The starting design was an 86-residue minibinder that laid two helices and a short strand against the β-sheet of an archaeal YjbQ family protein. All structures and binding effects described here were computed, not measured.

Target sequence: MRVYVKELSVSTKSRRDLVNITSLVEDAVRESGVSDGIALAFVAHATAALFANEDEPNLRRDYMALFERLVPQDGRYEHNKIDDNGDAHLLSALLKQHYIFPVKGGRLVRGTWQELFLAEFDGPRLRRITVVVMGDGGRS

Starting design: SSMEEAMAFFAEFFQAAAEYVRENGLDLSDDQIMQLMAQALKDYVKANNANGGGGEVDIDKDEFLEYFRRVVEEAMRDDDHHHHHH

Structure prediction before any mutation:
Amino acid sequence: MRVYVKELSVSTKSRRDLVNITSLVEDAVRESGVSDGIALAFVAHATAALFANEDEPNLRRDYMALFERLVPQDGRYEHNKIDDNGDAHLLSALLKQHYIFPVKGGRLVRGTWQELFLAEFDGPRLRRITVVVMGDGGRS
Amino acid sequence: SSMEEAMAFFAEFFQAAAEYVRENGLDLSDDQIMQLMAQALKDYVKANNANGGGGEVDIDKDEFLEYFRRVVEEAMRDDDHHHHHH
């Protein structure tokens, strides 16, 4: 079993931001030499998240509008008695901090429109994403 | 298939990690267990590969659990910076 680990560094641009990281994960898969297996992505942050969906400009606006409707940035949050980011923690808790893709033929197995996003809720920041790729190597 | 073997590998190690968490009365979600597993695998690869890059890694469940235990203990120690019992 081959195991490859890569740490990605992603610079986010605003307090709330969406960054398509699919190509970075595909690059990690290619660098791993794994042809068949799985790829796992993780963010070890309580104010960021991962989710997979379509990368389309109108849908990006809809994601952001949904986040604002559910958890307004200027809402009243008890955590804000000790910090200024209670909204970011709540949005992170509604989503996931990891995602798993199958790997086949040295590439992620995903839907045609399926992209992996890093969701930033407390930026701008430099976010670290750990990618673990496991499987059999493409030595043939 | 190698995907089936990789999924079986991951599932076996996740089950072992989850059992360790349960047996020690730790309050960790599946997401937290997966994050700590990823850190344990990162630490193992770093210790067993000079460049920390990809390569063949021969790790069994008992060896993984030793790395997982260390990662959990370090995570609990960081929480203990704000320790409340006396």

In the binder's first helix, M3, A6, M7, F9 and F10 covered a largely nonpolar patch that included target M1, G37, I38, L40, I100, P102 and M134. In the second helix, M34, A38 and V45 rested on target H98, I100, F42, V3 and V5, while D31 and K42 formed salt bridges with target K96 and E7. Binder E56, in a loop, and V57, in the strand, hydrogen-bonded to the backbone of target M1.

Each round altered the best design so far, called the reference. The opening round tested D31E in the second helix, and predicted binding was essentially unchanged. The aspartate had paired with target K96 and hydrogen-bonded to H98. Glutamate, one methylene longer, kept the bond to H98 but gave up the salt bridge and reached the backbone of target Q97. One polar contact seems to have compensated for another, and the reference was retained.

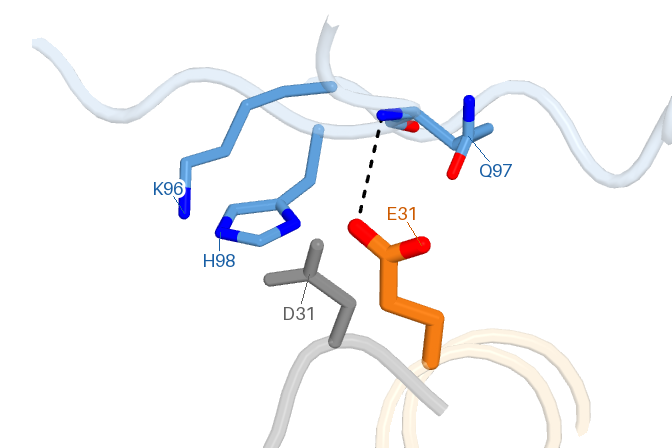
D31E beside target K96, Q97 and H98, with the old side chain in gray, the new one in orange and target residues in blue. These views use one predicted model apiece and draw its polar contacts as dashes; the text goes by what most predictions agree on, which may be fewer bonds.

Round 2 introduced M3H/L41V, which was predicted to impair binding. Binder M3 had lain against target G37 and P102, and L41, in the second helix, had only grazed target V5, V132 and M134. The variant could not be placed reliably, so its contacts were unknown. Histidine is more polar and rigid than methionine, and valine has less reach than leucine; either change could have been responsible.

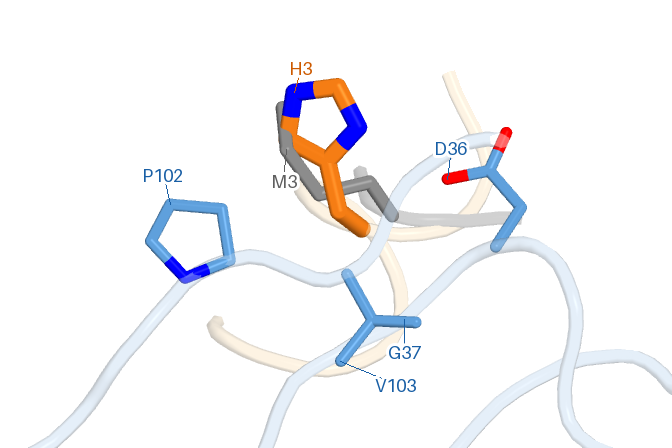
M3H near target D36, G37, P102 and V103.

With M34W/V45W in round 3, the design was expected to be a weaker binder. Binder M34 had covered target H98 and I100, and V45 had met target V3 and V5. No dependable model of the complex emerged. Two bulky indole rings on the same helix may have held it away from the sheet, although the pair was never separated.

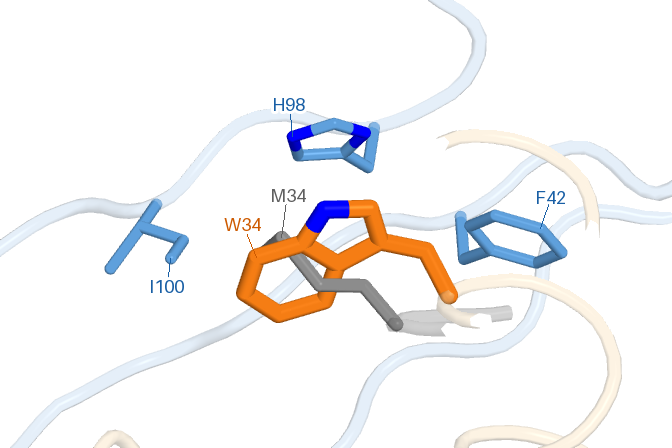
M34W with target F42, H98 and I100.

Round 4 paired K42H with V57I, and the predicted effect was neutral. Histidine still leaned on target V5 but lost the lysine's salt bridge to E7. In the binder's strand, I57 only brushed target M1, R2 and V3, without the backbone hydrogen bond that valine had made. Neither lost interaction appeared essential in this setting, but the pair was not adopted.

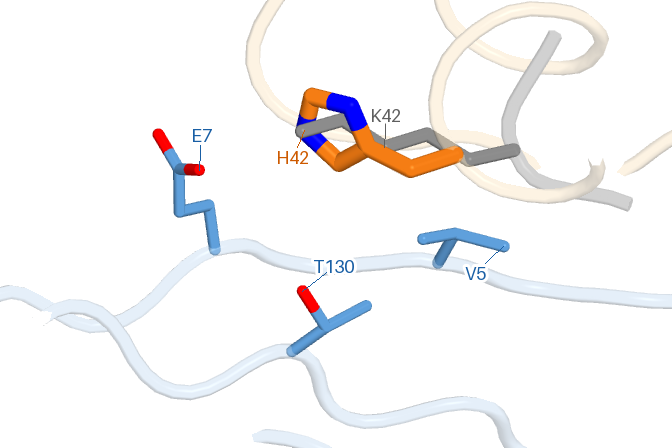
K42H alongside target V5, E7 and T130.

F9V, in round 5, made little difference to predicted binding. Phenylalanine had spanned target M1 and M134 from the first helix, whereas the smaller valine reached only M1. Elsewhere, binder I59 gained a backbone hydrogen bond to target M1, which may have offset the lost packing. The starting design remained the reference.

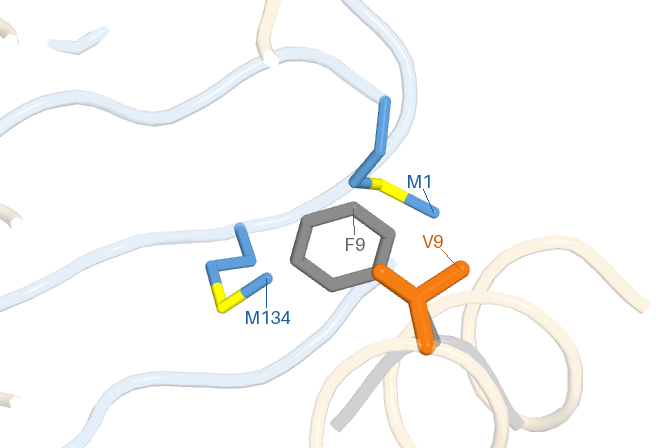
F9V next to target M1 and M134.

In round 6 the substitutions were M3L/M34L/A38K, and their predicted effect was negative. The two methionines had fitted against target G37 and P102 and against H98 and I100, while binder A38 faced the ring of target F42. The variant's position on the target was uncertain. A long, charged lysine is a plausible misfit where a methyl group met an aromatic ring, but the branched leucines could also have fitted less well than flexible methionines.

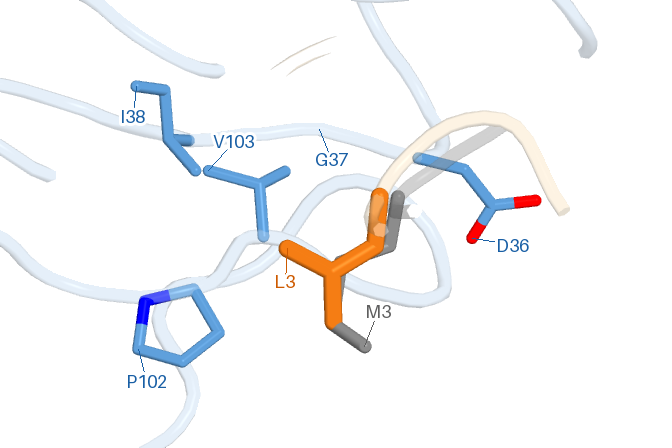
M3L among target D36, G37, I38, P102 and V103.

Round 7 tried E56L/V57R, and the design was expected to bind about as well as the reference. Leucine exchanged the glutamate's hydrogen bond for packing against target R2, V3, Y4 and V34. The strand pairing also shifted: binder residue 57 now bonded to the backbone of target V3, and I59 took over the bond to M1. Binder L41 settled against target V132, while V45 lost touch with target V3. This rearrangement brought no net predicted gain and was set aside.

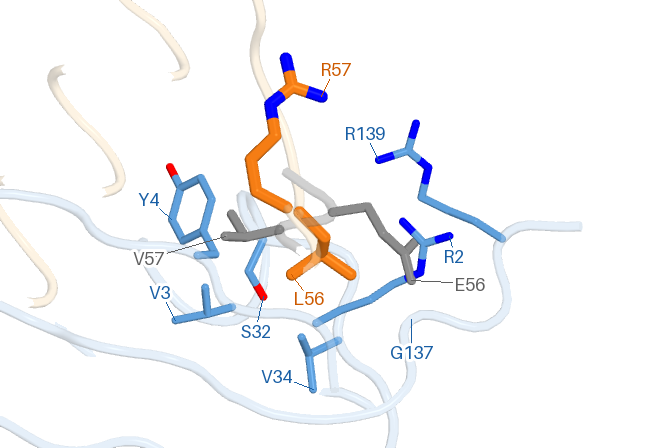
E56L/V57R near target R2, V3, Y4 and V34, with the old binder superimposed on the new pose.

M34P/K42E followed in round 8 and was predicted to impair binding. No trustworthy placement was found, but both substitutions carried chemical risks. Proline lacks the amide hydrogen that a helix needs, and it replaced the methionine covering target H98 and I100. Glutamate put a negative charge where lysine had paired with target E7. Since that salt bridge had been dispensable in round 4, helix distortion or charge repulsion seemed likelier than its simple loss.

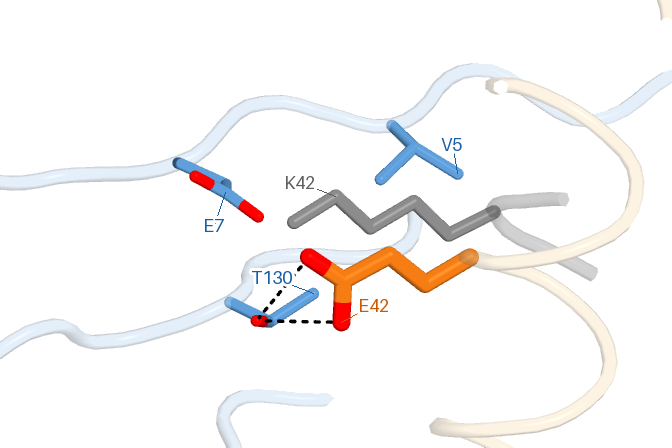
K42E with target V5, E7 and T130.

Round 9 combined L41F/E56Y/V57I, and the result was expected to be a stronger binder. Where leucine had scarcely reached the sheet, F41 packed against target V132 and M134. Binder Y56 lay along target R2 and Y4 and hydrogen-bonded to R2, while I57 and I59 paired with the backbones of target V3 and M1. Binder M3 also gained a backbone bond to target D36, and V45 lost contact with target V3. The strand shift alone was a doubtful explanation, having also occurred in round 7. Fuller nonpolar packing may have helped, but the credit belonged to the three substitutions together, and this design became the reference.

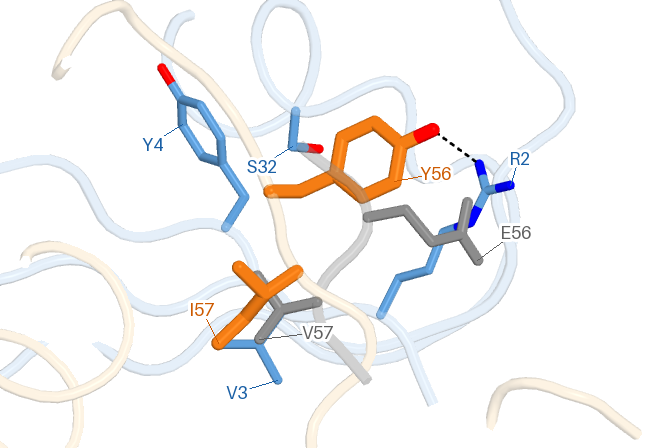
E56Y/V57I beside target R2, V3, Y4 and S32, with the old binder overlaid on the new pose.

For A38L/Y56Q, in round 10, the predicted effect was negative. The modelled complex was too uncertain to interpret. Leucine may have crowded the place where binder A38 met target F42, and glutamine offered less nonpolar surface than tyrosine to target R2 and Y4. The two possibilities could not be distinguished.

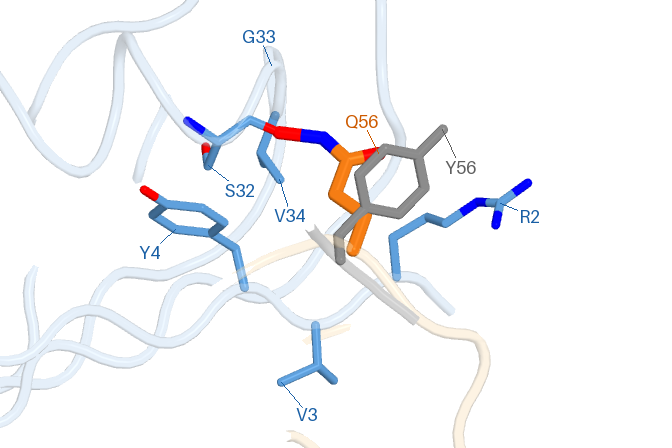
Y56Q near target R2, V3, Y4 and V34.

Round 11 made the single substitution I59L in the binder's strand, with no appreciable predicted effect. Leucine preserved the packing on target V3, but the backbone bond to M1 disappeared. Binder Q35 meanwhile gained a hydrogen bond to the backbone of target Q97. Either aliphatic isomer seemed able to cover V3, and isoleucine stayed.

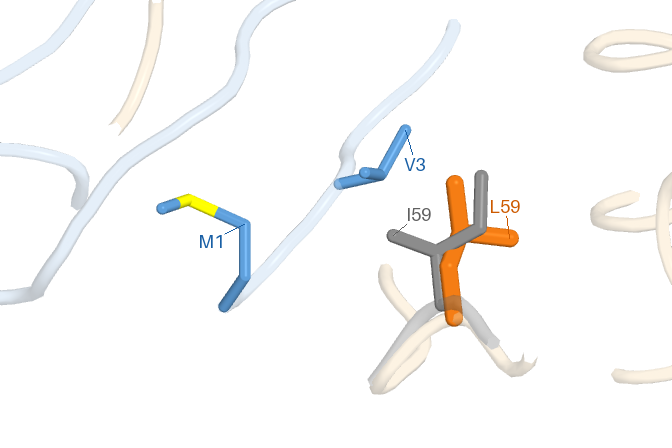
I59L against target M1 and V3.

F9Y/A38Q/F41Y, tested in round 12, was expected to be a much weaker binder. The original residues had all met nonpolar partners on the target: F9 touched M1, A38 touched F42, and F41 touched V132 and M134. The variant had no reliable binding mode. Each substitution added a polar group, and burying hydroxyls or an amide without hydrogen-bond partners is costly. That offered a reasonable explanation, though it singled out none of the three.

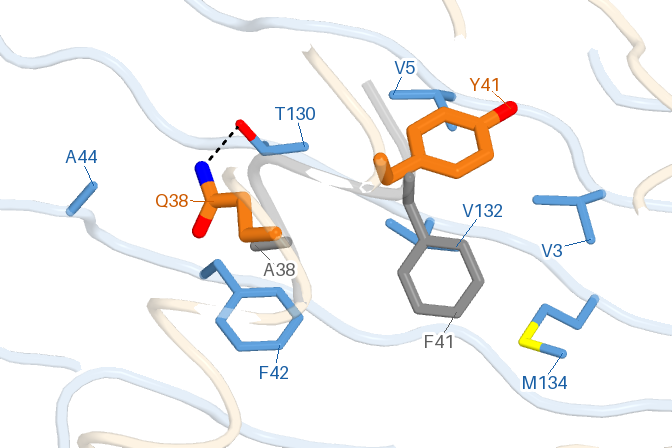
F41Y and A38Q with target V3, V5, F42, V132 and M134.

In round 13, D58I left predicted binding about where it was. This strand aspartate had formed a salt bridge with target R2, whereas isoleucine made only glancing contact with R2 and M1. The backbone bond from binder M3 to target D36 was also lost. The salt bridge apparently contributed little overall, perhaps because water competes well for charges at an interface edge. The reference kept D58.

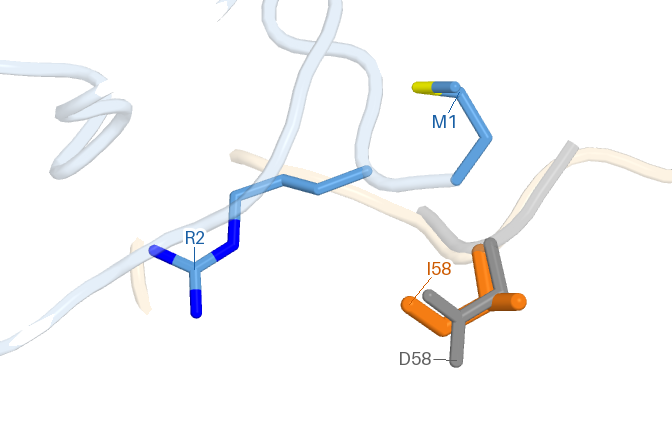
D58I beside target M1 and R2.

Round 14 brought M3A/Y56L, which was predicted to improve binding greatly. Alanine still met target G37 and P102 despite its size, although the backbone bond to D36 was lost, as were the contacts of binder S2 with target D136. Leucine gave up the tyrosine's hydrogen bond but packed against target V3 and V34 as well as R2 and Y4. Binder F9 gained contact with target M134, and F41 with target V3.

A closer nonpolar fit may therefore have outweighed the lost hydrogen bonds. However, L56 had touched the same residues in round 7 without a predicted gain, so the benefit could have depended on alanine or on the surrounding sequence. Both substitutions were carried forward in the new reference.

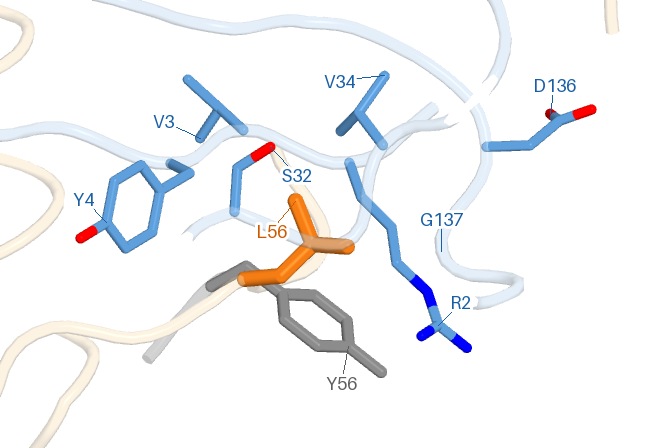
Y56L among target R2, V3, Y4 and V34.

F41L, in round 15, had a strongly negative predicted effect. Phenylalanine had bridged target V3, V132 and M134, but leucine reached only V132. Neighbouring binder K42 shifted its packing from target T130 to V5. This lone reversion isolated the value of F41, which was retained: its broad ring apparently filled a space between helix and sheet that leucine could not.

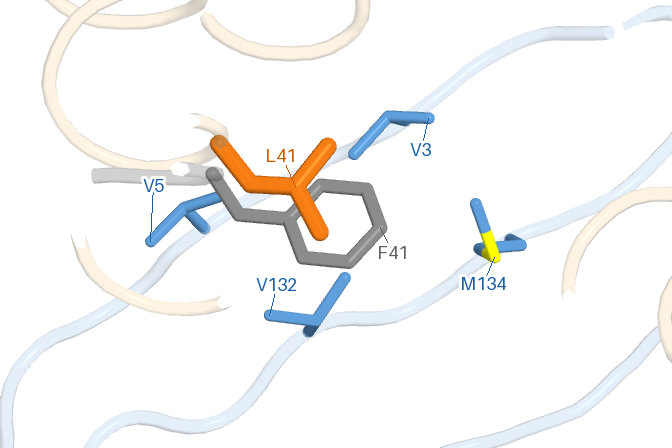
F41L with target V3, V5, V132 and M134.

Round 16 applied I59L to the current reference, and the predicted effect was negligible. Leucine kept the backbone bond to target M1 and the packing on V3, but no longer packed against M1. Binder Y44 gained contact with target V3. As in round 11, the position tolerated either isomer, and the reference was unchanged.

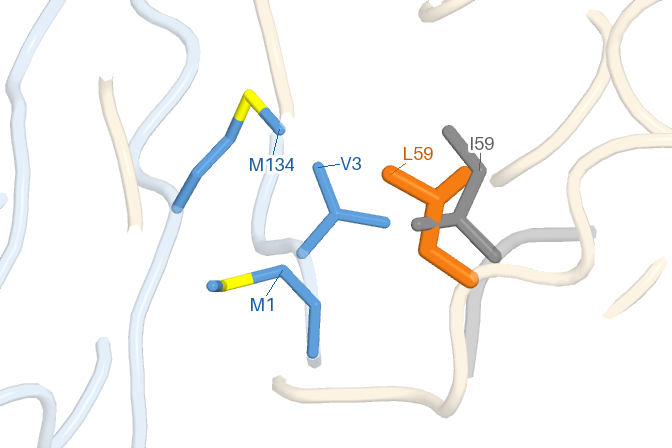
I59L near target M1, V3 and M134.

In round 17, F9V was predicted to improve binding. Valine held on to target M1 and released M134, which was now contacted by binder F13, one helical turn along. Binder I59 lost its packing on target M1. The same substitution had been neutral in round 5, before F41 and the other adopted changes were present. With F41 already covering M134, a smaller residue 9 may have eased crowding and let F13 approach. This variant became the reference.

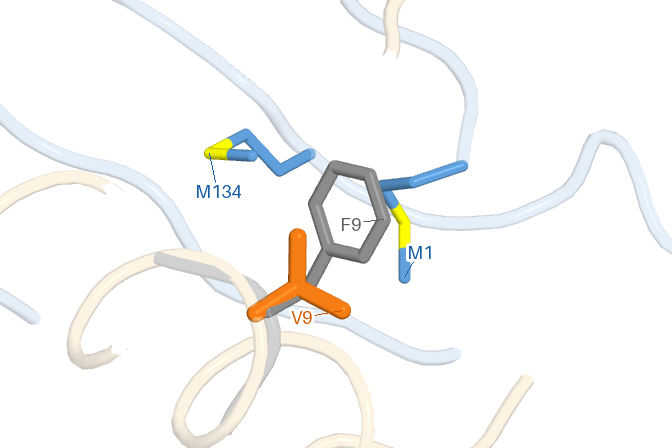
F9V beside target M1 and M134.

Round 18 examined D31N, and the design was expected to be neither a stronger nor a weaker binder. Removing the charge ended the salt bridge to target K96, but the amide hydrogen-bonded to target Q97 and H98. Binder S2 also gained contact with target D36. As with glutamate, alternative polar contacts seemed sufficient, and D31 was kept.

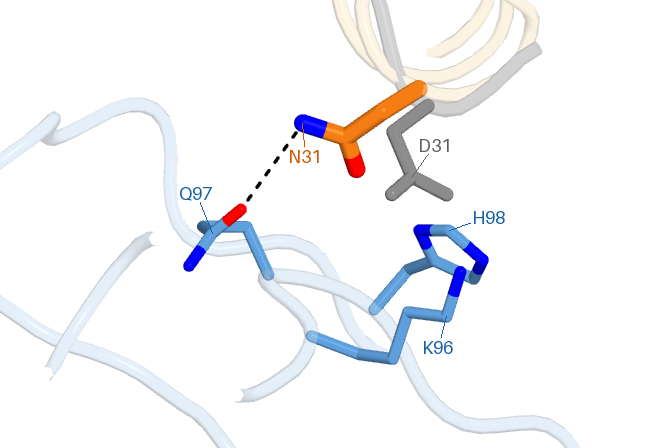
D31N with target K96, Q97 and H98.

The best design overall was the reference from round 17, which differed from the start by M3A/F9V/L41F/E56L/V57I. Its interface was modelled with confidence, and it was expected to be a much stronger binder than the starting design.

Final design: SSAEEAMAVFAEFFQAAAEYVRENGLDLSDDQIMQLMAQAFKDYVKANNANGGGGLIDIDKDEFLEYFRRVVEEAMRDDDHHHHHH

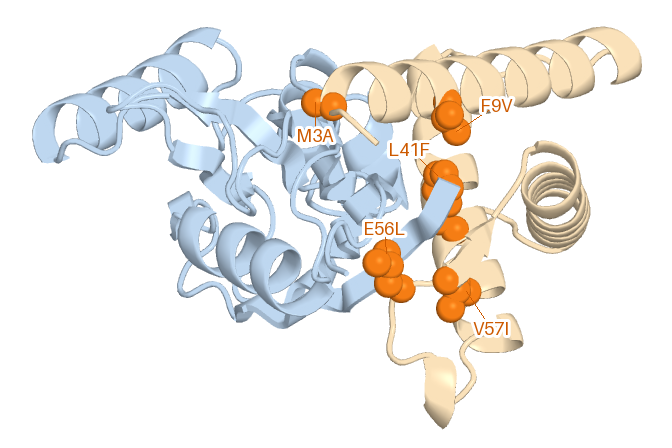
The whole final complex, with the target in pale blue, the binder in pale orange and the side chains that differ from the start as orange spheres.

Taken together, the predictions favored close nonpolar packing across the target's sheet. The clearest requirement was phenylalanine at binder position 41, spanning target V3, V132 and M134. With that ring in place, valine was preferred to phenylalanine at binder position 9, while F10 and F13 covered the adjoining patch of target I38, L40, I100 and M134. Alanine at binder position 3, against target G37, was favored jointly with leucine at 56, against target R2, V3, Y4 and V34. Binder I57 and I59 paired with the backbone of the target's first strand, and leucine served about equally well at 59.

The polar edges were more forgiving, since the salt bridges made by binder residues 31, 42 and 58 could each be lost with little predicted change. The predictions argued against shrinking binder F41. More tentatively, because these changes came only in combinations, they also discouraged enlarging A38 opposite target F42, replacing M34, putting tryptophan at 45, adding hydroxyls at 9 and 41, or placing a negative charge opposite target E7.